# A minibinder on the surface of a Piwi domain-containing protein

The surface covered by this binder runs from a largely nonpolar helix, across a loop bearing leucine, phenylalanine and arginine, to a group of strands bordered by basic side chains. It belongs to a Piwi domain-containing protein from Glomeromycetes. All structures and binding effects described here are computed, and none is measured.

Target sequence: MDEVVNTKNAITLATKFGIPKRKILVSIINESNYALTNTTMYFNGTSVNPASPNIAPFTDPSNARYEATLHGTKGMLCYRIEGTPNFLLISWKVPLFRHRKNEFCVHVCPNRPSEEQKEKNIFRKYIHKKYKKFPDESIQIDYDDFKVSATMSSGSSAEMRVHLTTPQKKWFSLPRLPW

Starting binder, a helical protein of 76 residues: MTEEAIKEYREMLGENAKKMSESQIEALAIILDGFDELDDAEEVLEFLVEIDPKAKEENKDDLEEFLEKEYGKWKN

This is the structural model for those sequences.
Amino acid sequence: MDEVVNTKNAITLATKFGIPKRKILVSIINESNYALTNTTMYFNGTSVNPASPNIAPFTDPSNARYEATLHGTKGMLCYRIEGTPNFLLISWKVPLFRHRKNEFCVHVCPNRPSEEQKEKNIFRKYIHKKYKKFPDESIQIDYDDFKVSATMSSGSSAEMRVHLTTPQKKWFSLPRLPW
Amino acid sequence: MTEEAIKEYREMLGENAKKMSESQIEALAIILDGFDELDDAEEVLEFLVEIDPKAKEENKDDLEEFLEKEYGKWKN
Repeated sequence: MDEVVNTKNAITLATKFGIPKRKILVSIINESNYALTNTTMYFNGTSVNPASPNIAPFTDPSNARYEATLHGTKGMLCYRIEGTPNFLLISWKVPLFRHRKNEFCVHVCPNRPSEEQKEKNIFRKYIHKKYKKFPDESIQIDYDDFKVSATMSSGSSAEMRVHLTTPQKKWFSLPRLPW
Repeated sequence: MTEEAIKEYREMLGENAKKMSESQIEALAIILDGFDELDDAEEVLEFLVEIDPKAKEENKDDLEEFLEKEYGKWKN
């Protein structure tokens, strides 16, 4: 006799037999003159290694790790780019079901998420939907004062790499030291 | 689709599929597919109430606790 399946029994049963984890490593490489500060973050599931709230100029890669079991891992990091009016927005989705593609987004804009929780979620979903890319694509965005590039792998344990770089400056405009 | 989610869920289960009925496998695949597609706890709650109206009444505290733990919130 089949028992009536309800939401509580279904969740209990799913956790009993295990669901493969979905994982992401978000690596942020700040090779720029700008500090990344005051991060606000969204994520589901578990933060195995939380994103650094501050990433100094010219530092070693800053790594954050997230995972989820009953669903894919998804999230967003929002950093202020110090010395500019802009924010660096980084978002991801690593689906549980593999017929869906991994998604990633890197965007720079003057808007930060509202303090209101509902508006923050509307903002996050809008930004991700509008600017998302898939693993067979890359992101490269040139600004006057810096460049942003990113890639993401296609697997169920994904790696997303985000590079912020300062454009090379012309030599002849700098004073020469006597030694 | 639903058929793709059912197929993938059977593959995730492996030998454990023998411990479940076909109706259980199909129901769970649908629920997990919804969890995977939807973006926040409010959407998931609406989805769950639509497929199982009794869930809100009978399991409200447990469901809200699960969703709060598993679905994202903004943090500093």

Mutations are always in the binder. Each variant is built on and compared with the reference, the best design so far, and its mutations carry forward only if it becomes the new reference.

## The target's helical face and basic rim

The first variant changes glutamate 4 to glycine, lysine 19 to leucine, leucine 28 to phenylalanine and aspartate 52 to glutamine. Its predicted binding underperforms the reference. Gln52 loses the hydrogen bonds that aspartate makes to target Thr7, Phe28 shifts from target Leu13 toward Val5, and Gly4 only grazes target His99. Any of these changes could contribute.

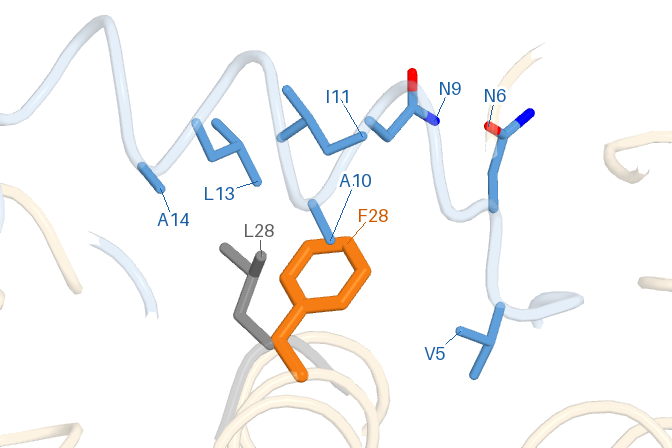
Leucine 28 to phenylalanine beside target Val5, Ala10 and Leu13, with the old side chain gray, the new one orange and target residues blue. Each close-up shows one of several predicted models, with close polar atoms joined by dashes; a bond that most other predictions lack is treated as absent in the text.

For predicted binding, asparagine 16 to tyrosine with glutamine 24 to tyrosine is harmful. Tyr16 reaches target Leu13 as well as Phe17, while position 24 moves from target Leu13 to Val5. Binder Lys19 leaves target Phe17, suggesting that the larger rings rearrange the packing more than they add to it.

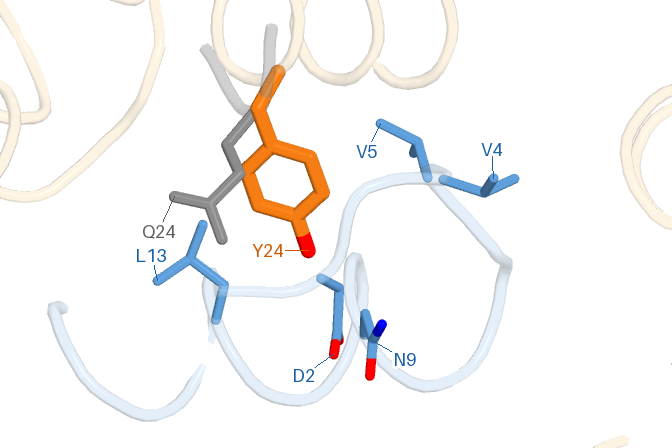
Glutamine 24 to tyrosine, near target Val5 and Leu13.

Under glutamate 4 to glutamine and aspartate 40 to asparagine, modelled binding is roughly preserved, and the reference stays. Gln4 still rests on target His99. Asn40 trades a salt bridge with target Lys125 for a hydrogen bond to the backbone of target Lys120, which may compensate.

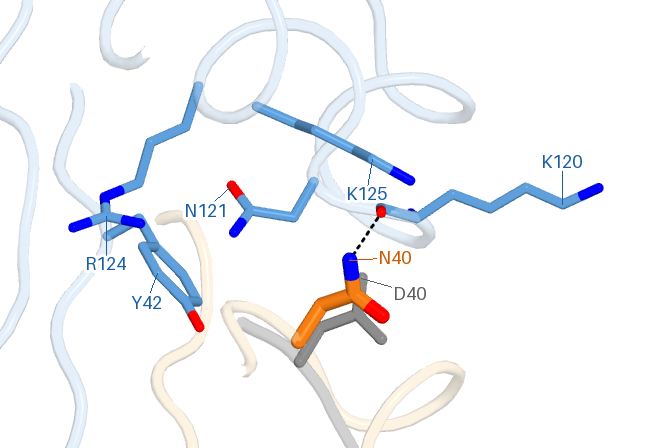
Aspartate 40 to asparagine, with target Lys120, Asn121 and Lys125.

The variant with asparagine 16 to isoleucine and aspartate 39 to valine greatly underperforms the reference in predicted binding. It cannot be placed reliably, so only the old contacts offer clues. Asn16 lies against target Phe17, and Asp39 forms a salt bridge with target Lys74 that valine cannot make.

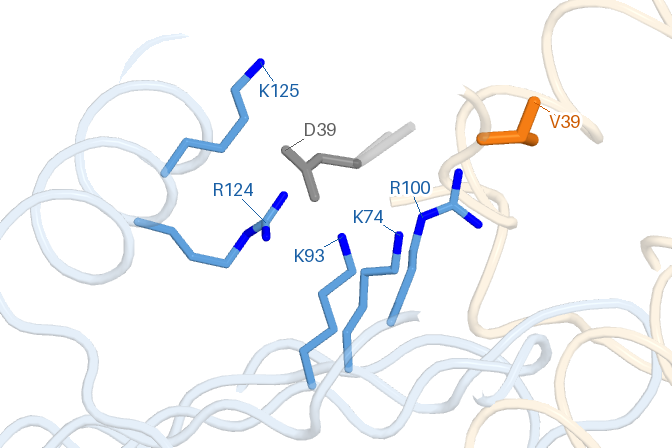
Aspartate 39 to valine, overlaid on the reference pose near target Lys74, Arg124 and Lys125.

Changing lysine 56 to tyrosine and asparagine 59 to histidine is essentially inconsequential for predicted binding, and neither is kept. Position 56 makes no lasting target contact with either side chain. His59 settles against target Lys8, with no evident net gain.

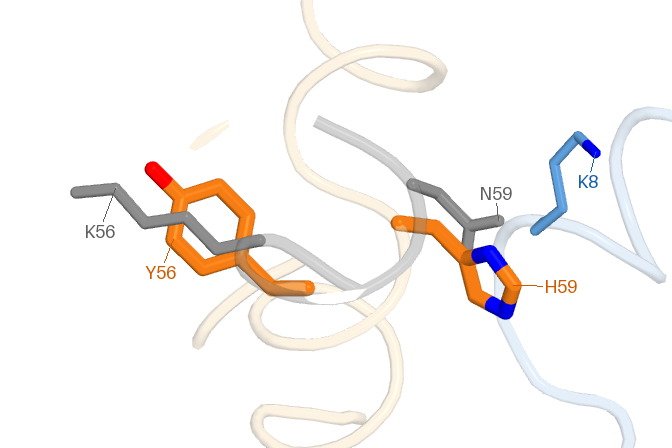
Asparagine 59 to histidine and lysine 56 to tyrosine, with target Lys8.

## Around the target's Phe97 loop

With methionine 12 to phenylalanine and lysine 19 to glutamate, predicted binding is improved, and this variant becomes the reference. Both positions keep their target partners: Pro20, Leu96 and Phe97 for Phe12, and Phe17 for Glu19. Binder Leu13 also gains contact with target Phe17. A rigid ring at position 12 may fill its nonpolar site better than flexible methionine, although the two mutations are not tested separately.

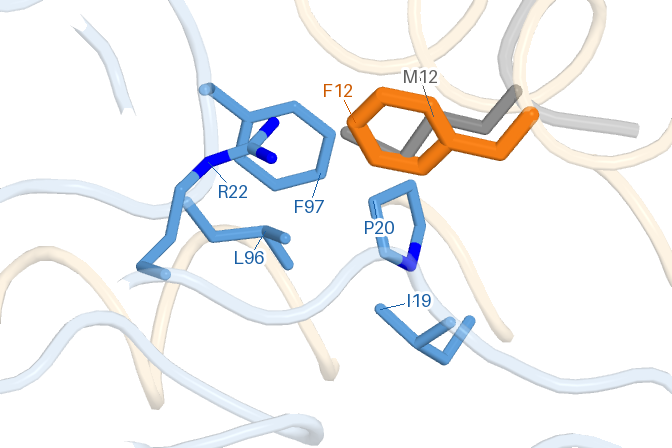
Methionine 12 to phenylalanine, among target Pro20, Leu96 and Phe97.

The next variant combines tyrosine 9 to arginine, aspartate 36 to methionine, leucine 38 to aspartate and lysine 73 to leucine. Its computed binding falls far below the reference, and its placement is uncertain. In the reference, Asp36 hydrogen-bonds to the backbone of target Leu96 and Phe97 and pairs with target Arg100. Methionine cannot replace that carboxylate, and Arg9 brings charge where tyrosine meets target Ile19. Both are plausible costs.

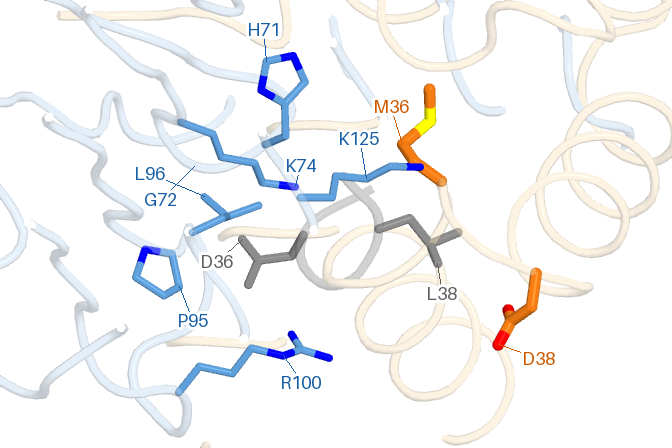
Aspartate 36 to methionine and leucine 38 to aspartate, overlaid on the reference pose near target Lys74, Leu96 and Arg100.

## The target's Tyr42 pocket and neighboring loops

Leucine 32 to tryptophan, aspartate 39 to glutamate, alanine 55 to leucine and tryptophan 74 to methionine are together very harmful to predicted binding. Trp74 spans a target pocket that includes Thr40, Tyr42, Met76 and Arg124, whereas Met74 retains only Tyr42. Glu39 still forms salt bridges. The bulky Trp32 reaches more of the target, but binder Phe12 loses target Leu96 and Phe97, so crowding may compound the vacated pocket.

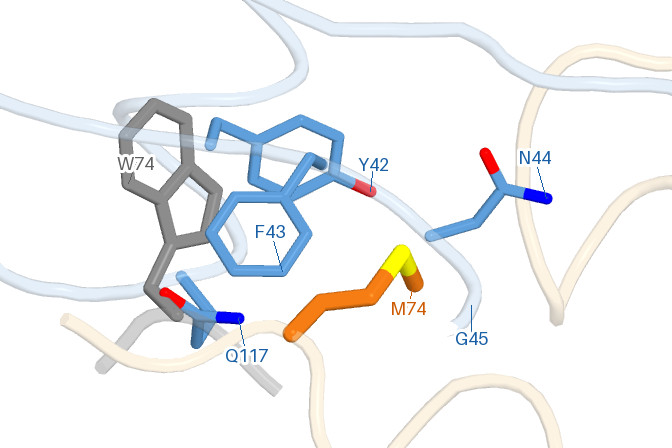
Tryptophan 74 to methionine near target Tyr42 and Phe43, with the old binder overlaid on the new pose.

Under glutamate 19 to alanine, aspartate 33 to leucine, leucine 38 to lysine and tyrosine 71 to asparagine, modelled binding is severely impaired. No dependable structure of the complex emerges. The mutations remove the acid that pairs Asp33 with target Arg100, add positive charge near target Lys74, and shorten side chains resting on target Phe17 and His71. A poorer charge match is one likely factor.

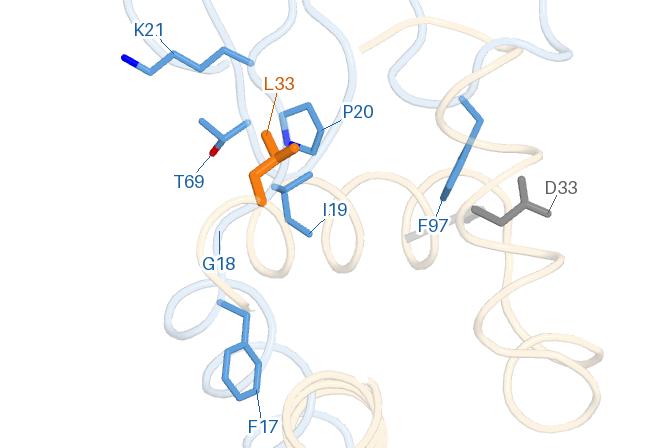
Aspartate 33 to leucine, overlaid on the reference pose with target Ile19, Pro20 and Phe97.

A variant carrying phenylalanine 12 to methionine, serine 23 to glutamate, tryptophan 74 to phenylalanine and lysine 75 to tyrosine is predicted to underperform the reference. Phe74 touches only target Tyr42 and Lys120, and the hydrogen bond to target Asn121 disappears along with the indole nitrogen. Positions 12 and 75 keep their partners, and Glu23 hardly reaches the target. The smaller ring may be responsible, as may the return to Met12.

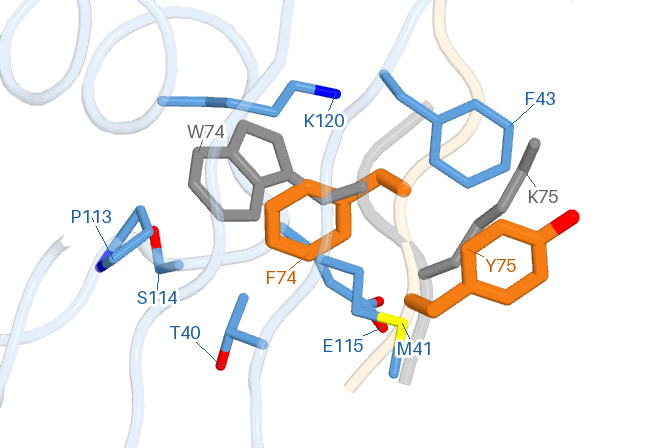
Tryptophan 74 to phenylalanine and lysine 75 to tyrosine, with target Met41, Phe43 and Lys120.

## The binder's third helix and the acidic stretch beyond it

For predicted binding, the combination of methionine 1 to serine, glutamate 19 to lysine, phenylalanine 35 to methionine and glutamate 37 to isoleucine is beneficial, making this the new reference. The Ser1 backbone hydrogen-bonds to target His99, and position 35 moves from target Ile11 and Leu70 to His71. Ile37 lies against target Arg100, replacing a salt bridge, while binder Asp39 gains salt bridges with target Lys74 and Arg124. Better seating of that aspartate may help, but no single mutation can take the credit.

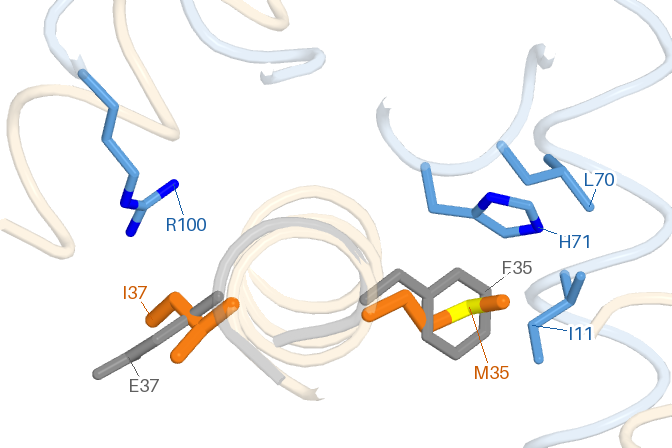
Phenylalanine 35 to methionine and glutamate 37 to isoleucine, with target Ile11, Leu70, His71 and Arg100.

With aspartate 36 to tyrosine and glutamate 42 to aspartate, expected binding is impaired. Position 42 has no stable target contact before or after, which points to position 36. Tyr36 packs broadly but gives up the salt bridge with target Arg100 and the hydrogen bonds to the backbone of target Gly72, Leu96 and Phe97. Bulk seems a poor substitute for this polar network.

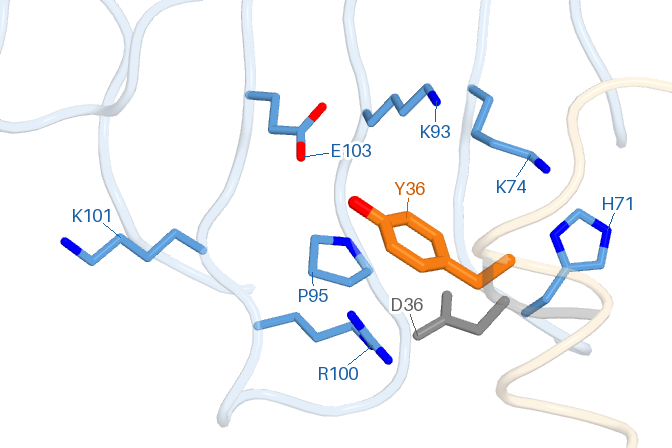
Aspartate 36 to tyrosine, among target His71, Lys74, Pro95 and Arg100.

The variant with glutamate 42 to asparagine and glutamate 43 to alanine underperforms the reference in computed binding. Position 42 remains away from the target, while Ala43 loses the salt bridge with target Lys125. That loss, or the reduced negative charge near a basic surface, probably explains the result.

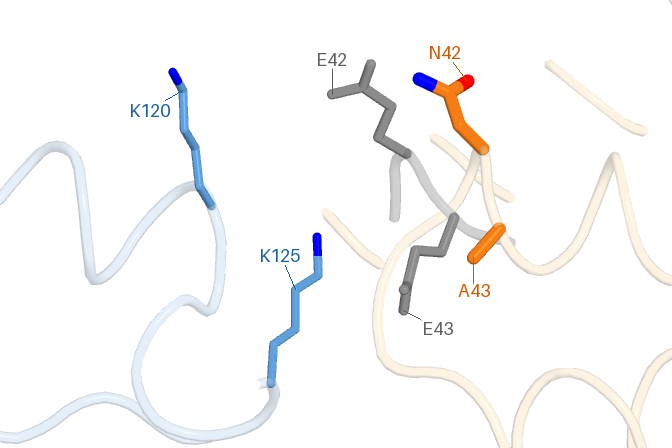
Glutamate 43 to alanine and glutamate 42 to asparagine, with target Lys120 and Lys125.

Asparagine 16 to isoleucine, lysine 19 to tyrosine, isoleucine 37 to glutamate and leucine 48 to glutamine are jointly very harmful to predicted binding. The new contacts cannot be assigned with confidence. In the reference, Asn16 and Lys19 touch target Phe17, and Leu48 touches target Thr7. Earlier references accommodate Glu37, so suspicion falls more on the other mutations, though the contacts leave the cause open.

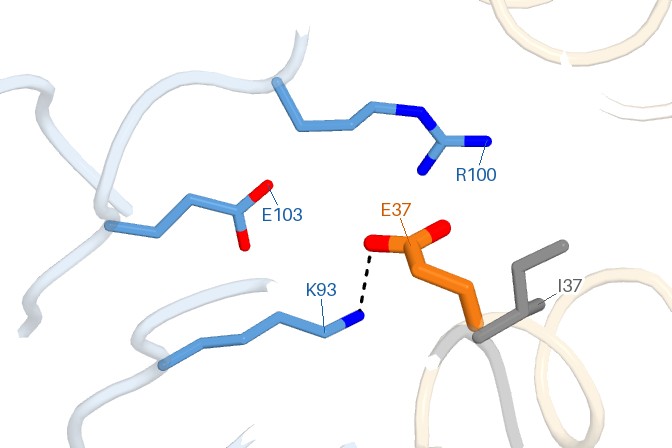
Isoleucine 37 to glutamate, near target Lys93, Arg100 and Glu103.

Under leucine 32 to tyrosine and glutamate 42 to glutamine, predicted binding is greatly impaired. Tyr32 keeps target Leu70 and Phe97 and adds Leu96, and position 42 still has no regular partner, so the contacts alone do not explain the drop. Perhaps a large ring with a hydroxyl fits this nonpolar site poorly, or the lost charge matters at a distance.

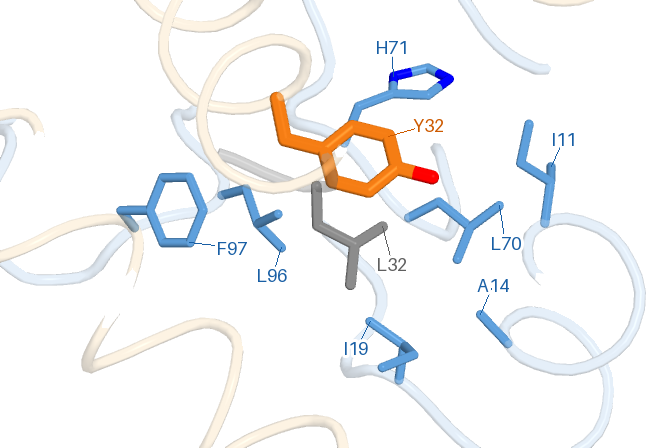
Leucine 32 to tyrosine, among target Ile19, Leu70, Leu96 and Phe97.

The variant combining tyrosine 9 to isoleucine, leucine 38 to aspartate, aspartate 39 to glutamine and glutamate 70 to tryptophan falls far short of the reference in predicted binding. Its position on the target is unresolved. Neutral glutamine cannot reproduce the salt bridges from Asp39 to target Lys74, Lys93 and Arg124, and an acid at position 38 may be poorly placed to take over. Replacing Tyr9, which meets target Ile19, or enlarging the peripheral Glu70 could also contribute.

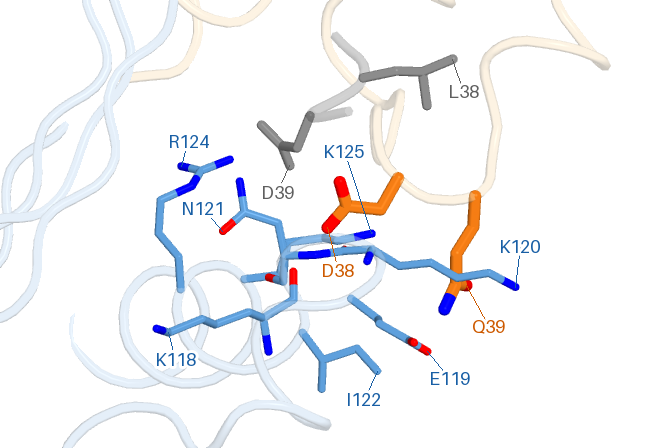
Aspartate 39 to glutamine and leucine 38 to aspartate, overlaid on the reference pose near target Asn121, Arg124 and Lys125.

## The whole interface

The best design carries methionine 1 to serine, methionine 12 to phenylalanine, phenylalanine 35 to methionine and glutamate 37 to isoleucine, with its original Lys19 restored. It is predicted to bind far better than the starting binder.

Its sequence: STEEAIKEYREFLGENAKKMSESQIEALAIILDGMDILDDAEEVLEFLVEIDPKAKEENKDDLEEFLEKEYGKWKN

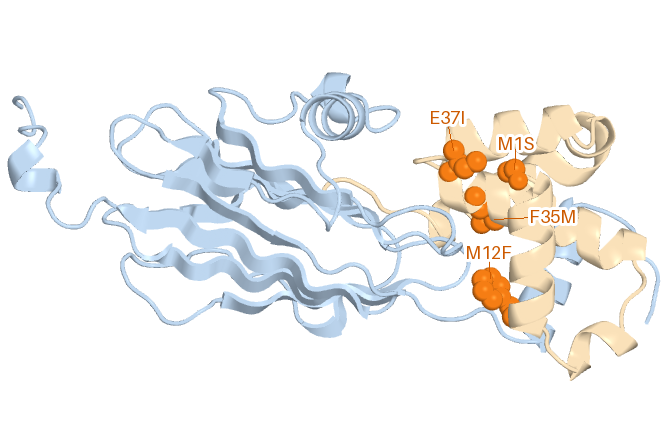
The final complex, with the target pale blue, the binder pale orange and side chains that differ from the start as orange spheres.

The predictions favor nonpolar side chains sized to their sites: binder Phe12 against target Pro20, Leu96 and Phe97, binder Leu32 against target Leu70 and Phe97, and binder Trp74 in the target's Tyr42 pocket. They also favor acids facing the basic surface, with binder Asp36 holding the target's loop backbone and Arg100, binder Asp39 among target Lys74, Lys93 and Arg124, and binder Glu43 beside target Lys125. Binder Ser1, Lys19, Met35 and Ile37 are favored as a group, while the acids at binder positions 4, 37 and 40 appear replaceable.

Because every variant changes several residues, these preferences remain inferences. Within that limit, the predictions argue against large aromatics at binder position 32, smaller side chains at 74, isoleucine at 16, charge at 38, and loss of the carboxylates at 36, 39 and 43.